The target is a LAGLIDADG homing endonuclease from Niallia; its sequence is: MVNKRKLFVKNLVIASLMSEGYLDPFSSKVELRVPYDIRKTQYLLSLIKDYNLEDGITVLANKSVFIIHHCDELVSLTKQWYKDGQKIFSMVLDYNLINMESIILSNILFGRREEFYITIPTTIHKDFLKAISICISKHIDVPVNYKPNQINILNVQDYFKKVAGTLPTYHIAELITFLTEKEKKRIREEISI
The starting binder, a 63-residue minibinder, is: SAFSREESEDIFDFYLEYLVYLHRKGKFSADEVYNKMKPFARYLFKDPEKQEKFLRKVKRRMQ

This is the structural model for those sequences.
């Protein structure tokens, strides 16, 4: 049986590595520093409280950064995803590590809504962006493309429909904020029939 | 949550409309919809009286 706390930490580390999370070069321990959207501070604090992670995660809201402190999950994942100072991704090795929750955490904590898509900033090395985009696309069943330093979730309306019935409540409330008013209107029209 | 009162009410109503739809499609029973909306109301609304007001709306919509 998987410990819910450990599974959440694993998913949060994966979500952070997917985006701009980086190994703290000034820490003697393996610690991850993670830039995030300051507007999501209350969402993040609620998750930390629910999982009793106050000892393991420090939120520096004034800097829009959180720190994942040293733990077994972090050490294991950074060995796999971090080679020679670069973040990589291998479909063969990493495919089963990514799941819907890690993708949703990455979207909510780091994503921005553009006119036609959600963009997630990333420091994953450019040679691996195609592989991770295909992996994400398979999990959420919508097109995902990429550019240097960004992963883009296309067809946000269908992405919401894929996840809306299955996720914990905190995720859904935050995901609704990524829908445009036009998309919400279209969904309402579709479901009123 | 960092939502205004109006945003929280709009988010709640939008998701409830969507879950009512999924209920009509046979995805969730009325009880399952209610059980999903309970923690949703607690996340969106800090006032317990407001939580109960909006949860009564769920019961009415599921009738």
């Amino acid at each position: 049986m998987v410990n819910k706390r450990k599974l959440f930490v694993k998913n949060l580390v994966i979500a952070s590595l997917m985006s701009e999370g980086y190994l703290d070069p000034f820490s003697s321990k393996v610690e991850l520093r993670v830039p995030y959207d300051i507007r999501k501070t209350q969402y993040l604090l609620s998750l930390i409280k629910d999982y009793n992670l106050e000892d393991g995660i420090t939120v520096l809201a004034n800097k829009s950064v959180f720190i994942i402190h040293h733990c077994d999950e972090l050490v294991s994942l950074t060995k796999q995803w971090y080679k020679d100072g670069q973040k990589i991704f291998s479909m063969v090795l990493d495919y089963n590590l990514i799941n819907m929750e890690s993708i949703i955490l990455s979207n909510i904590l780091f994503g921005r809504r553009e006119e036609f898509y959600i963009t997630i900033p990333t420091t994953i090395h450019k040679d691996f962006l195609k592989a991770i985009s295909i992996c994400i696309s398979k999990h959420i069943d919508v097109p995902v493309n990429y550019k240097p330093n960004q992963i883009n979730i296309l067809n946000v309306q269908d992405y919401f429909k894929k996840v809306a019935g299955t996720l914990p409540t905190y995720h859904i409330a935050e995901l609704i904020t990524f829908l445009t008013e036009k998309e919400k209107k279209r969904i309402r029209e579709e479901i009123s029939i | 949550s960092a939502f205004s009162r109006e945003e929280s009410e709009d988010i709640f109503d939008f998701y409830l409309e969507y879950l009512v739809y999924l209920h009509r499609k046979g995805k969730f029973s009325a009880d399952e919809v209610y059980n999903k909306m309970k923690p949703f109301a607690r996340y969106l609304f800090k006032d317990p009286e407001k939580q109960e007001k909006f949860l009564r709306k769920v019961k009415r919509r599921m009738q």
Nothing here was measured in a binding experiment: every structure, contact and effect described is computed by a prediction model.

### Round 1: F3H/D10E/K36R

The starting design is the first parent. F3, in the binder's N-terminal loop, lies against target residues A173, E174 and T177. D10, on helix 1, only grazes R188. K36, on helix 2, hydrogen-bonds to the backbone of G165.

The binder is changed by F3H/D10E/K36R. What follows for binding is a predicted enhancement, and the triple variant becomes the parent. H3 now hydrogen-bonds to E174, while E10 stays at the margin, near K184 and R188. R36 reaches the backbones of A164 and L167 and rests on T169. Arginine can form several hydrogen bonds at once, which may help on this loop, but the three substitutions are not separated.

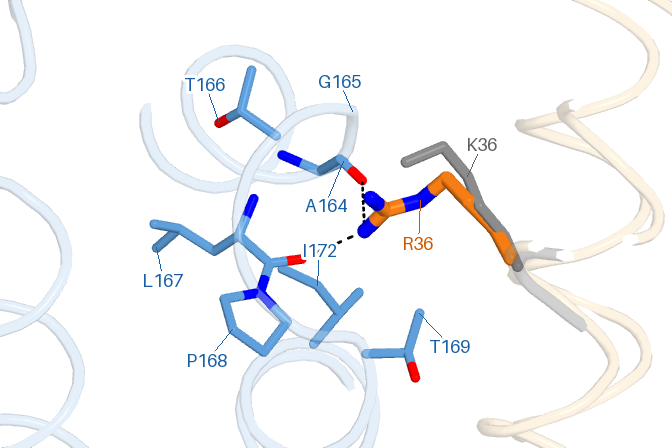
Close-up of K36R, with the old side chain in gray, the new one in orange and target residues A164 to T169 and I172 in blue. Throughout, dashed lines are the polar contacts of just the one model drawn; a bond that most other predictions lack is treated as absent in the text.

### Round 2: Y21F/L22F/F40L

Y21, on helix 1, covers target I191, and its neighbor L22 sits at the fringe near G165. F40, on helix 2, fills a patch formed by T169, I172 and A173.

Consequence of Y21F/L22F/F40L: strongly weakened binding, by prediction. The parent stays. F21 still covers I191 and F22 remains peripheral, but L40 loses I172. Leucine is smaller than phenylalanine and probably fills this patch less well. The binder's Y15, Y18 and R36 each lose a contact too, so the blame cannot be pinned on one substitution.

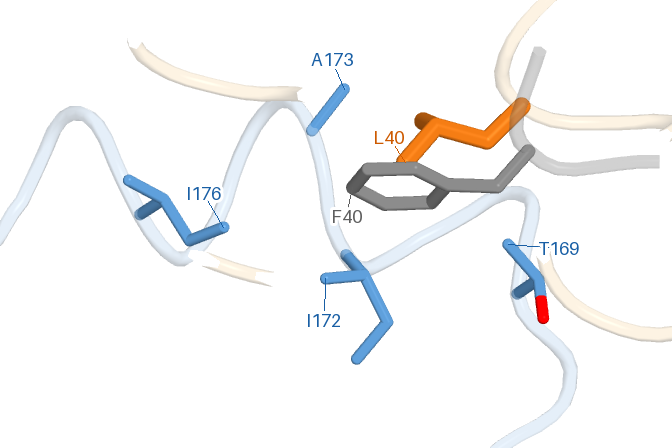
Close-up of F40L beside target residues T169, I172, A173 and I176.

### Round 3: E17S/L44N

E17, on helix 1, lies along target R188 and forms a salt bridge with it. L44, on helix 2, makes only slight contact with A173.

With E17S/L44N, the overall complex seems more loosely bound, according to the model, and the parent is kept. S17 loses R188 altogether and just grazes I191; N44 is as marginal as the leucine was. Serine is both short and uncharged, so it can replace neither the reach nor the charge of glutamate. That is a likely cause, though L44N may contribute.

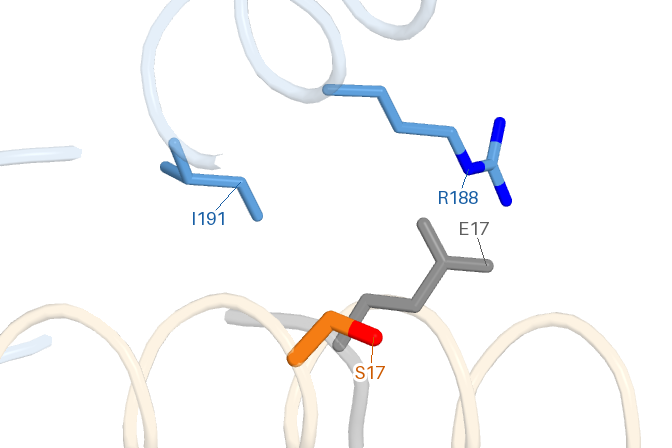
Close-up of E17S near target residues R188 and I191.

### Round 4: A2N/F14Y/F40W

A2, in the N-terminal loop, brushes Q42 and E174. F14, on helix 1, is among the most buried contacts, surrounded by F160, I176, L179, K184, I187 and R188. F40 again covers T169, I172 and A173.

A2N/F14Y/F40W vs. the parent (predicted binding): a large advantage to the parent, which carries on. The variant has no reliably placed complex, so its new contacts cannot be read. One plausible factor is the polar hydroxyl that tyrosine brings into F14's largely nonpolar surroundings, but the bulkier W40 and the polar N2 are equally untested alone.

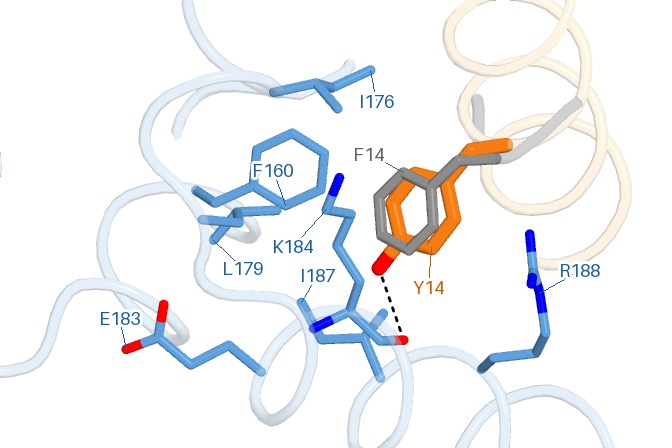
Close-up of F14Y with target residues F160, I176, L179, E183, K184, I187 and R188.

### Round 5: R24K/R36K/Y43F

In the current parent, R24 on helix 1 has no lasting contact with the target. R36 holds the backbones of A164 and L167 and touches T169. Y43, on helix 2, lies against Y170, A173 and E174 and hydrogen-bonds to E174.

The binder is changed by R24K/R36K/Y43F. What follows for binding is severe impairment, as modelled, so the parent is unchanged. K36 keeps only a hydrogen bond from its own backbone to T169, and F43 has no lasting contact. Phenylalanine lacks the hydroxyl needed for the bond to E174, a probable part of the loss, which the lysines may share.

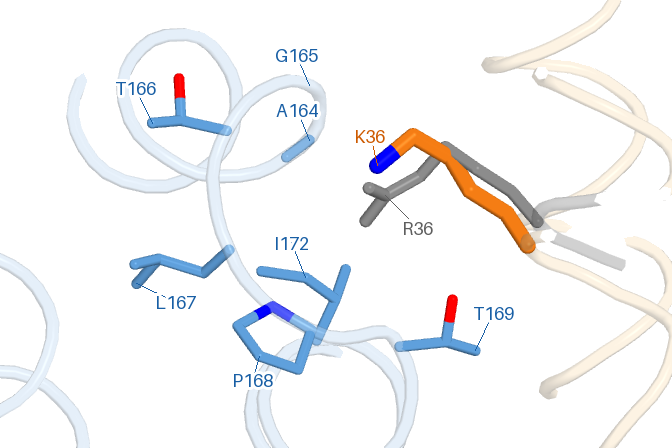
Close-up of R36K along target residues A164 to T169 and I172.

### Round 6: A2G/R36A/F40M

The same loop residue A2, the backbone-binding R36 and the patch-filling F40 are all replaced, this time by glycine, alanine and methionine.

Consequence of A2G/R36A/F40M: broadly preserved binding, in the model's estimate. With no clear gain, the parent remains. A36 merely skims P168, M40 shifts onto Y170 and A173, and Y15 loses its hydrogen bond to the backbone of A164. H3 gains contact with E174. These contacts do not explain why the losses cost so little; methionine, nonpolar and flexible, may compensate in part.

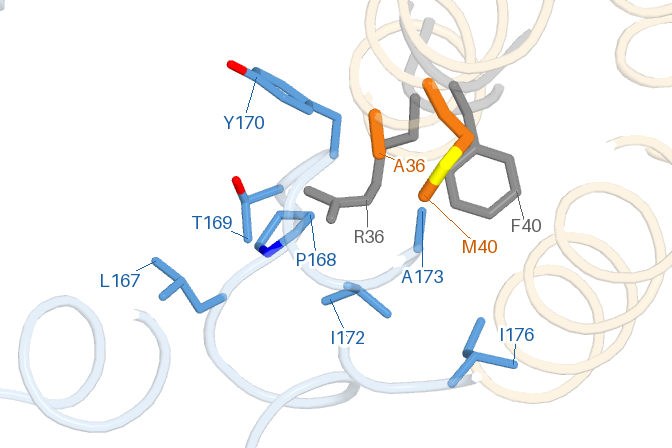
Close-up of F40M and R36A among target residues L167 to Y170, I172, A173 and I176.

### Round 7: P39A/Y43F

P39, on helix 2, sits lightly by T169. Y43 holds E174 through its hydrogen bond and also covers Y170 and A173.

With P39A/Y43F, the overall complex seems much more loosely bound, on computed grounds, and the parent stands. A39 is as peripheral as the proline. F43 keeps Y170 and A173 but loses E174 entirely, and Y15 lets go of I176. The ring is still in place here, so the missing hydroxyl is the likelier fault, although P39A is not ruled out.

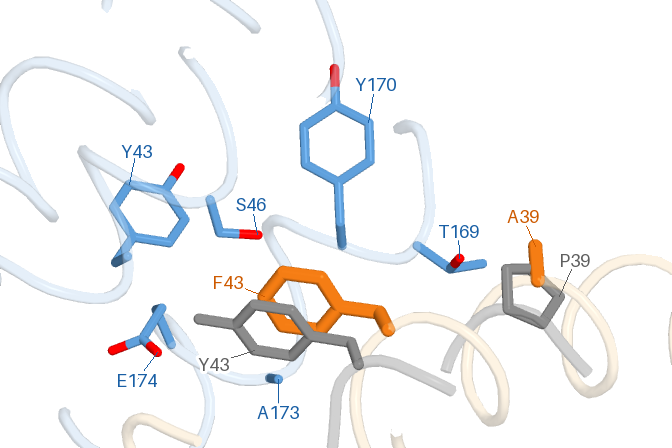
Close-up of Y43F and P39A near target residues Y43, S46, T169, Y170, A173 and E174.

### Round 8: H3N/E17Q/P39S

H3 hydrogen-bonds to E174, E17 forms its salt bridge with R188, and P39 lies at the edge of T169.

H3N/E17Q/P39S vs. the parent (binding): about a tie, as predicted, and the parent is retained. N3 has no lasting contact. Q17 still lies along R188 without the salt bridge, and S39 gains a hydrogen bond to T169. Glutamine matches the length of glutamate but not its charge, so reach may matter here as well as charge. The new bond at S39 could also be offsetting losses.

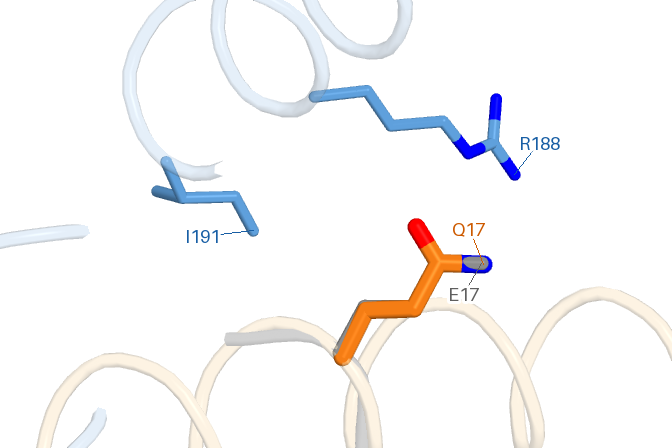
Close-up of E17Q near target residues R188 and I191.

### Round 9: A2N/Y43M

A2 brushes Q42 and E174; Y43 makes its usual contacts with Y170, A173 and E174.

The binder is changed by A2N/Y43M. What follows for binding is a predicted impairment, so the parent is not replaced. N2 still grazes Q42, but M43 has no lasting contact, and Y15 loses A164. R36 picks up the backbone of T166 while leaving T169. Methionine's side chain cannot replace tyrosine's hydrogen bond to E174, a likely contributor.

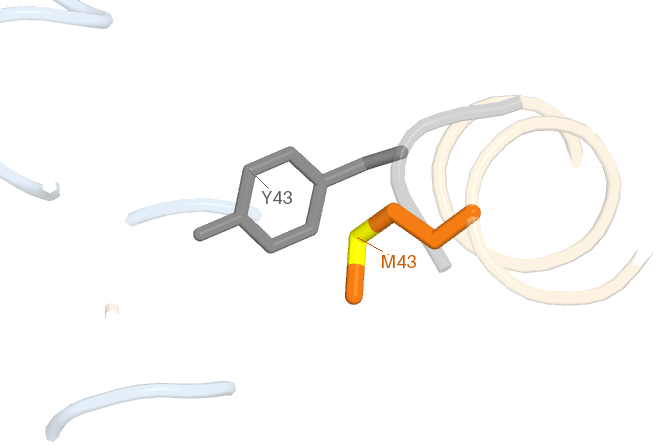
Close-up of Y43M, with the old binder laid onto the new pose and no target residue near enough to be drawn.

### Round 10: H3K/L44M

H3 hydrogen-bonds to E174, and L44 has its slight contact with A173.

Consequence of H3K/L44M: largely unchanged binding, as far as the model can tell. The parent continues. K3 forms a salt bridge with E174, M44 stays marginal, and F40 loses I172. A positive lysine suits a negative glutamate, so one favorable contact probably stands in for another.

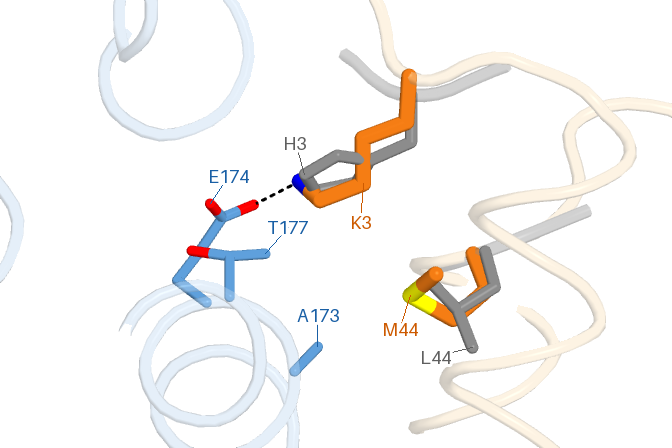
Close-up of H3K and L44M near target residues A173, E174 and T177.

### Round 11: F40R/Y43S

Two neighbors on helix 2 change together: F40, over T169, I172 and A173, and Y43, bonded to E174.

With F40R/Y43S, the overall complex seems far more loosely bound, in the prediction, and the parent holds. R40 only skims T169 and Y170, S43 has no lasting contact, and Y15 again loses A164. A charged side chain is a poor match for a mostly nonpolar patch, and serine is too small to replace tyrosine; the two effects cannot be told apart.

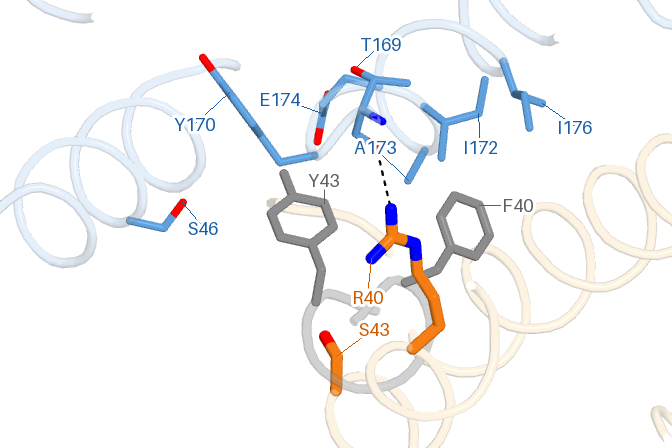
Close-up of F40R and Y43S near target residues S46, T169, Y170, I172, A173, E174 and I176.

### Round 12: F14K/L44G

F14 sits in its pocket of F160, I176, L179, K184, I187 and R188; L44 is at the edge by A173.

F14K/L44G vs. the parent (expected binding): a large advantage to the parent, which is kept. No dependable placement emerges, so the new contacts are unknown. Lysine would bring a positive charge close to K184 and R188, which probably repel it, but L44G may also do harm.

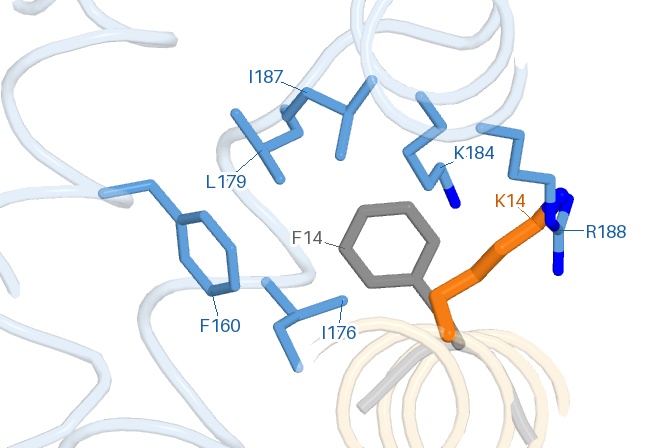
Close-up of F14K, laid onto the earlier design's pose, with target residues F160, I176, L179, K184, I187 and R188.

### Round 13: F14I/E17Y

F14 fills the same pocket, and E17, one helical turn along, pairs with R188.

The binder is changed by F14I/E17Y. What follows for binding is marked impairment, by computation, and the parent persists. I14 keeps I176, K184, I187 and R188 but loses F160 and L179. Y17 touches R188 and I191 without a salt bridge, while Y18 gives up I187 and I191. Isoleucine is smaller than phenylalanine and has no ring, so it probably leaves the pocket underfilled.

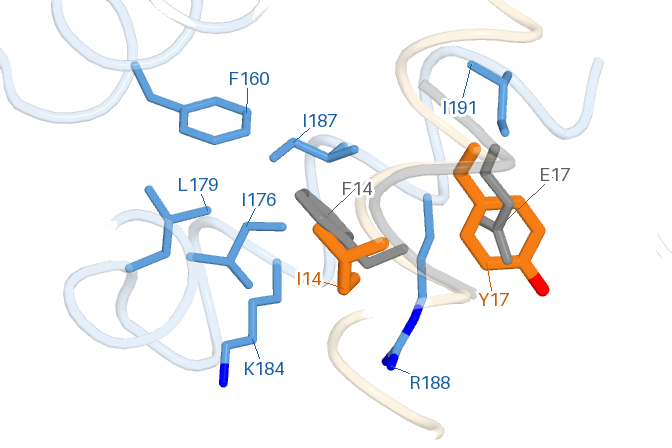
Close-up of F14I and E17Y with target residues F160, I176, L179, K184, I187, R188 and I191.

### Round 14: E10Q/F14Y/Y21E

E10 lies at the margin near K184 and R188, F14 occupies its pocket, and Y21 covers I191.

Consequence of E10Q/F14Y/Y21E: severely weakened binding, the model suggests. The parent stays in place. Again the complex cannot be placed with confidence. Y21E would set a negative charge against nonpolar I191, a plausible penalty, but F14Y and E10Q change at the same time.

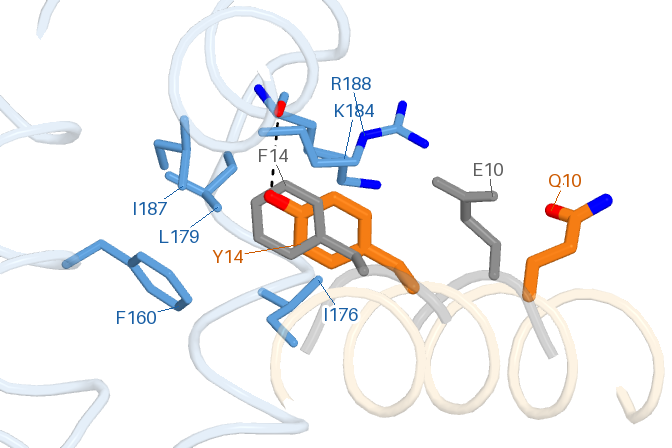
Close-up of F14Y and E10Q near target residues F160, I176, L179, K184, I187 and R188.

### Round 15: F28K/F40M

F28, in the loop between the helices, rests on G165. F40 covers T169, I172 and A173.

With F28K/F40M, the overall complex seems more tightly bound, as predicted, and this variant becomes the parent. K28 still touches G165 and adds a hydrogen bond to its backbone, which phenylalanine's side chain could not make. M40 keeps all three of F40's contacts, and its own backbone bonds to T169. R36 also gains T166. The shares of the two substitutions remain unknown.

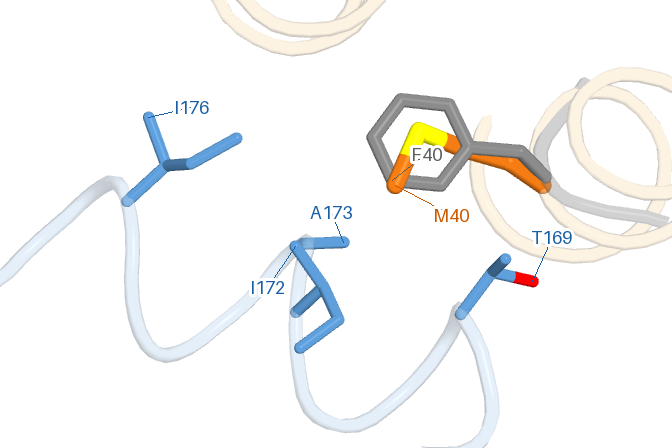
Close-up of F40M over target residues T169, I172, A173 and I176.

### The final design

The last parent is the best design overall, predicted to bind far better than the starting one. It carries F3H, D10E, F28K, K36R and F40M: SAHSREESEEIFDFYLEYLVYLHRKGKKSADEVYNRMKPMARYLFKDPEKQEKFLRKVKRRMQ

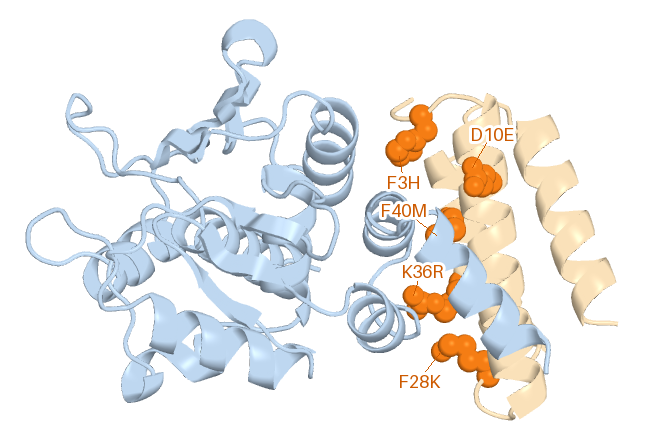
The whole final complex, with the target in pale blue, the binder in pale orange and the side chains that differ from the start as orange spheres.

### What this target wants from a binder

The predictions favor a nonpolar core with polar contacts around it. Position 14 wants phenylalanine: tyrosine, lysine and isoleucine all appear only in much weaker variants, though always with other changes. Position 40 wants a nonpolar side chain that covers T169, I172 and A173. Phenylalanine and methionine both serve; leucine, tryptophan and arginine occur in poor combinations.

Position 43 favors tyrosine, which offers both a ring and a hydrogen bond to E174; every replacement tried comes with a loss. Position 3 is more forgiving, since histidine, lysine and asparagine all feature in competitive designs. At position 17, glutamate suits R188, and glutamine is tolerated in one combination, whereas serine and tyrosine accompany losses.

Around the target's loop from A164 to T169, long side chains that hydrogen-bond to the backbone look useful: lysine at 28 and arginine at 36. Neither is proven alone, and alanine at 36 is tolerated in one combination. The main things to avoid are charge in the nonpolar patches, positive charge beside K184 and R188, and the loss of tyrosine 43.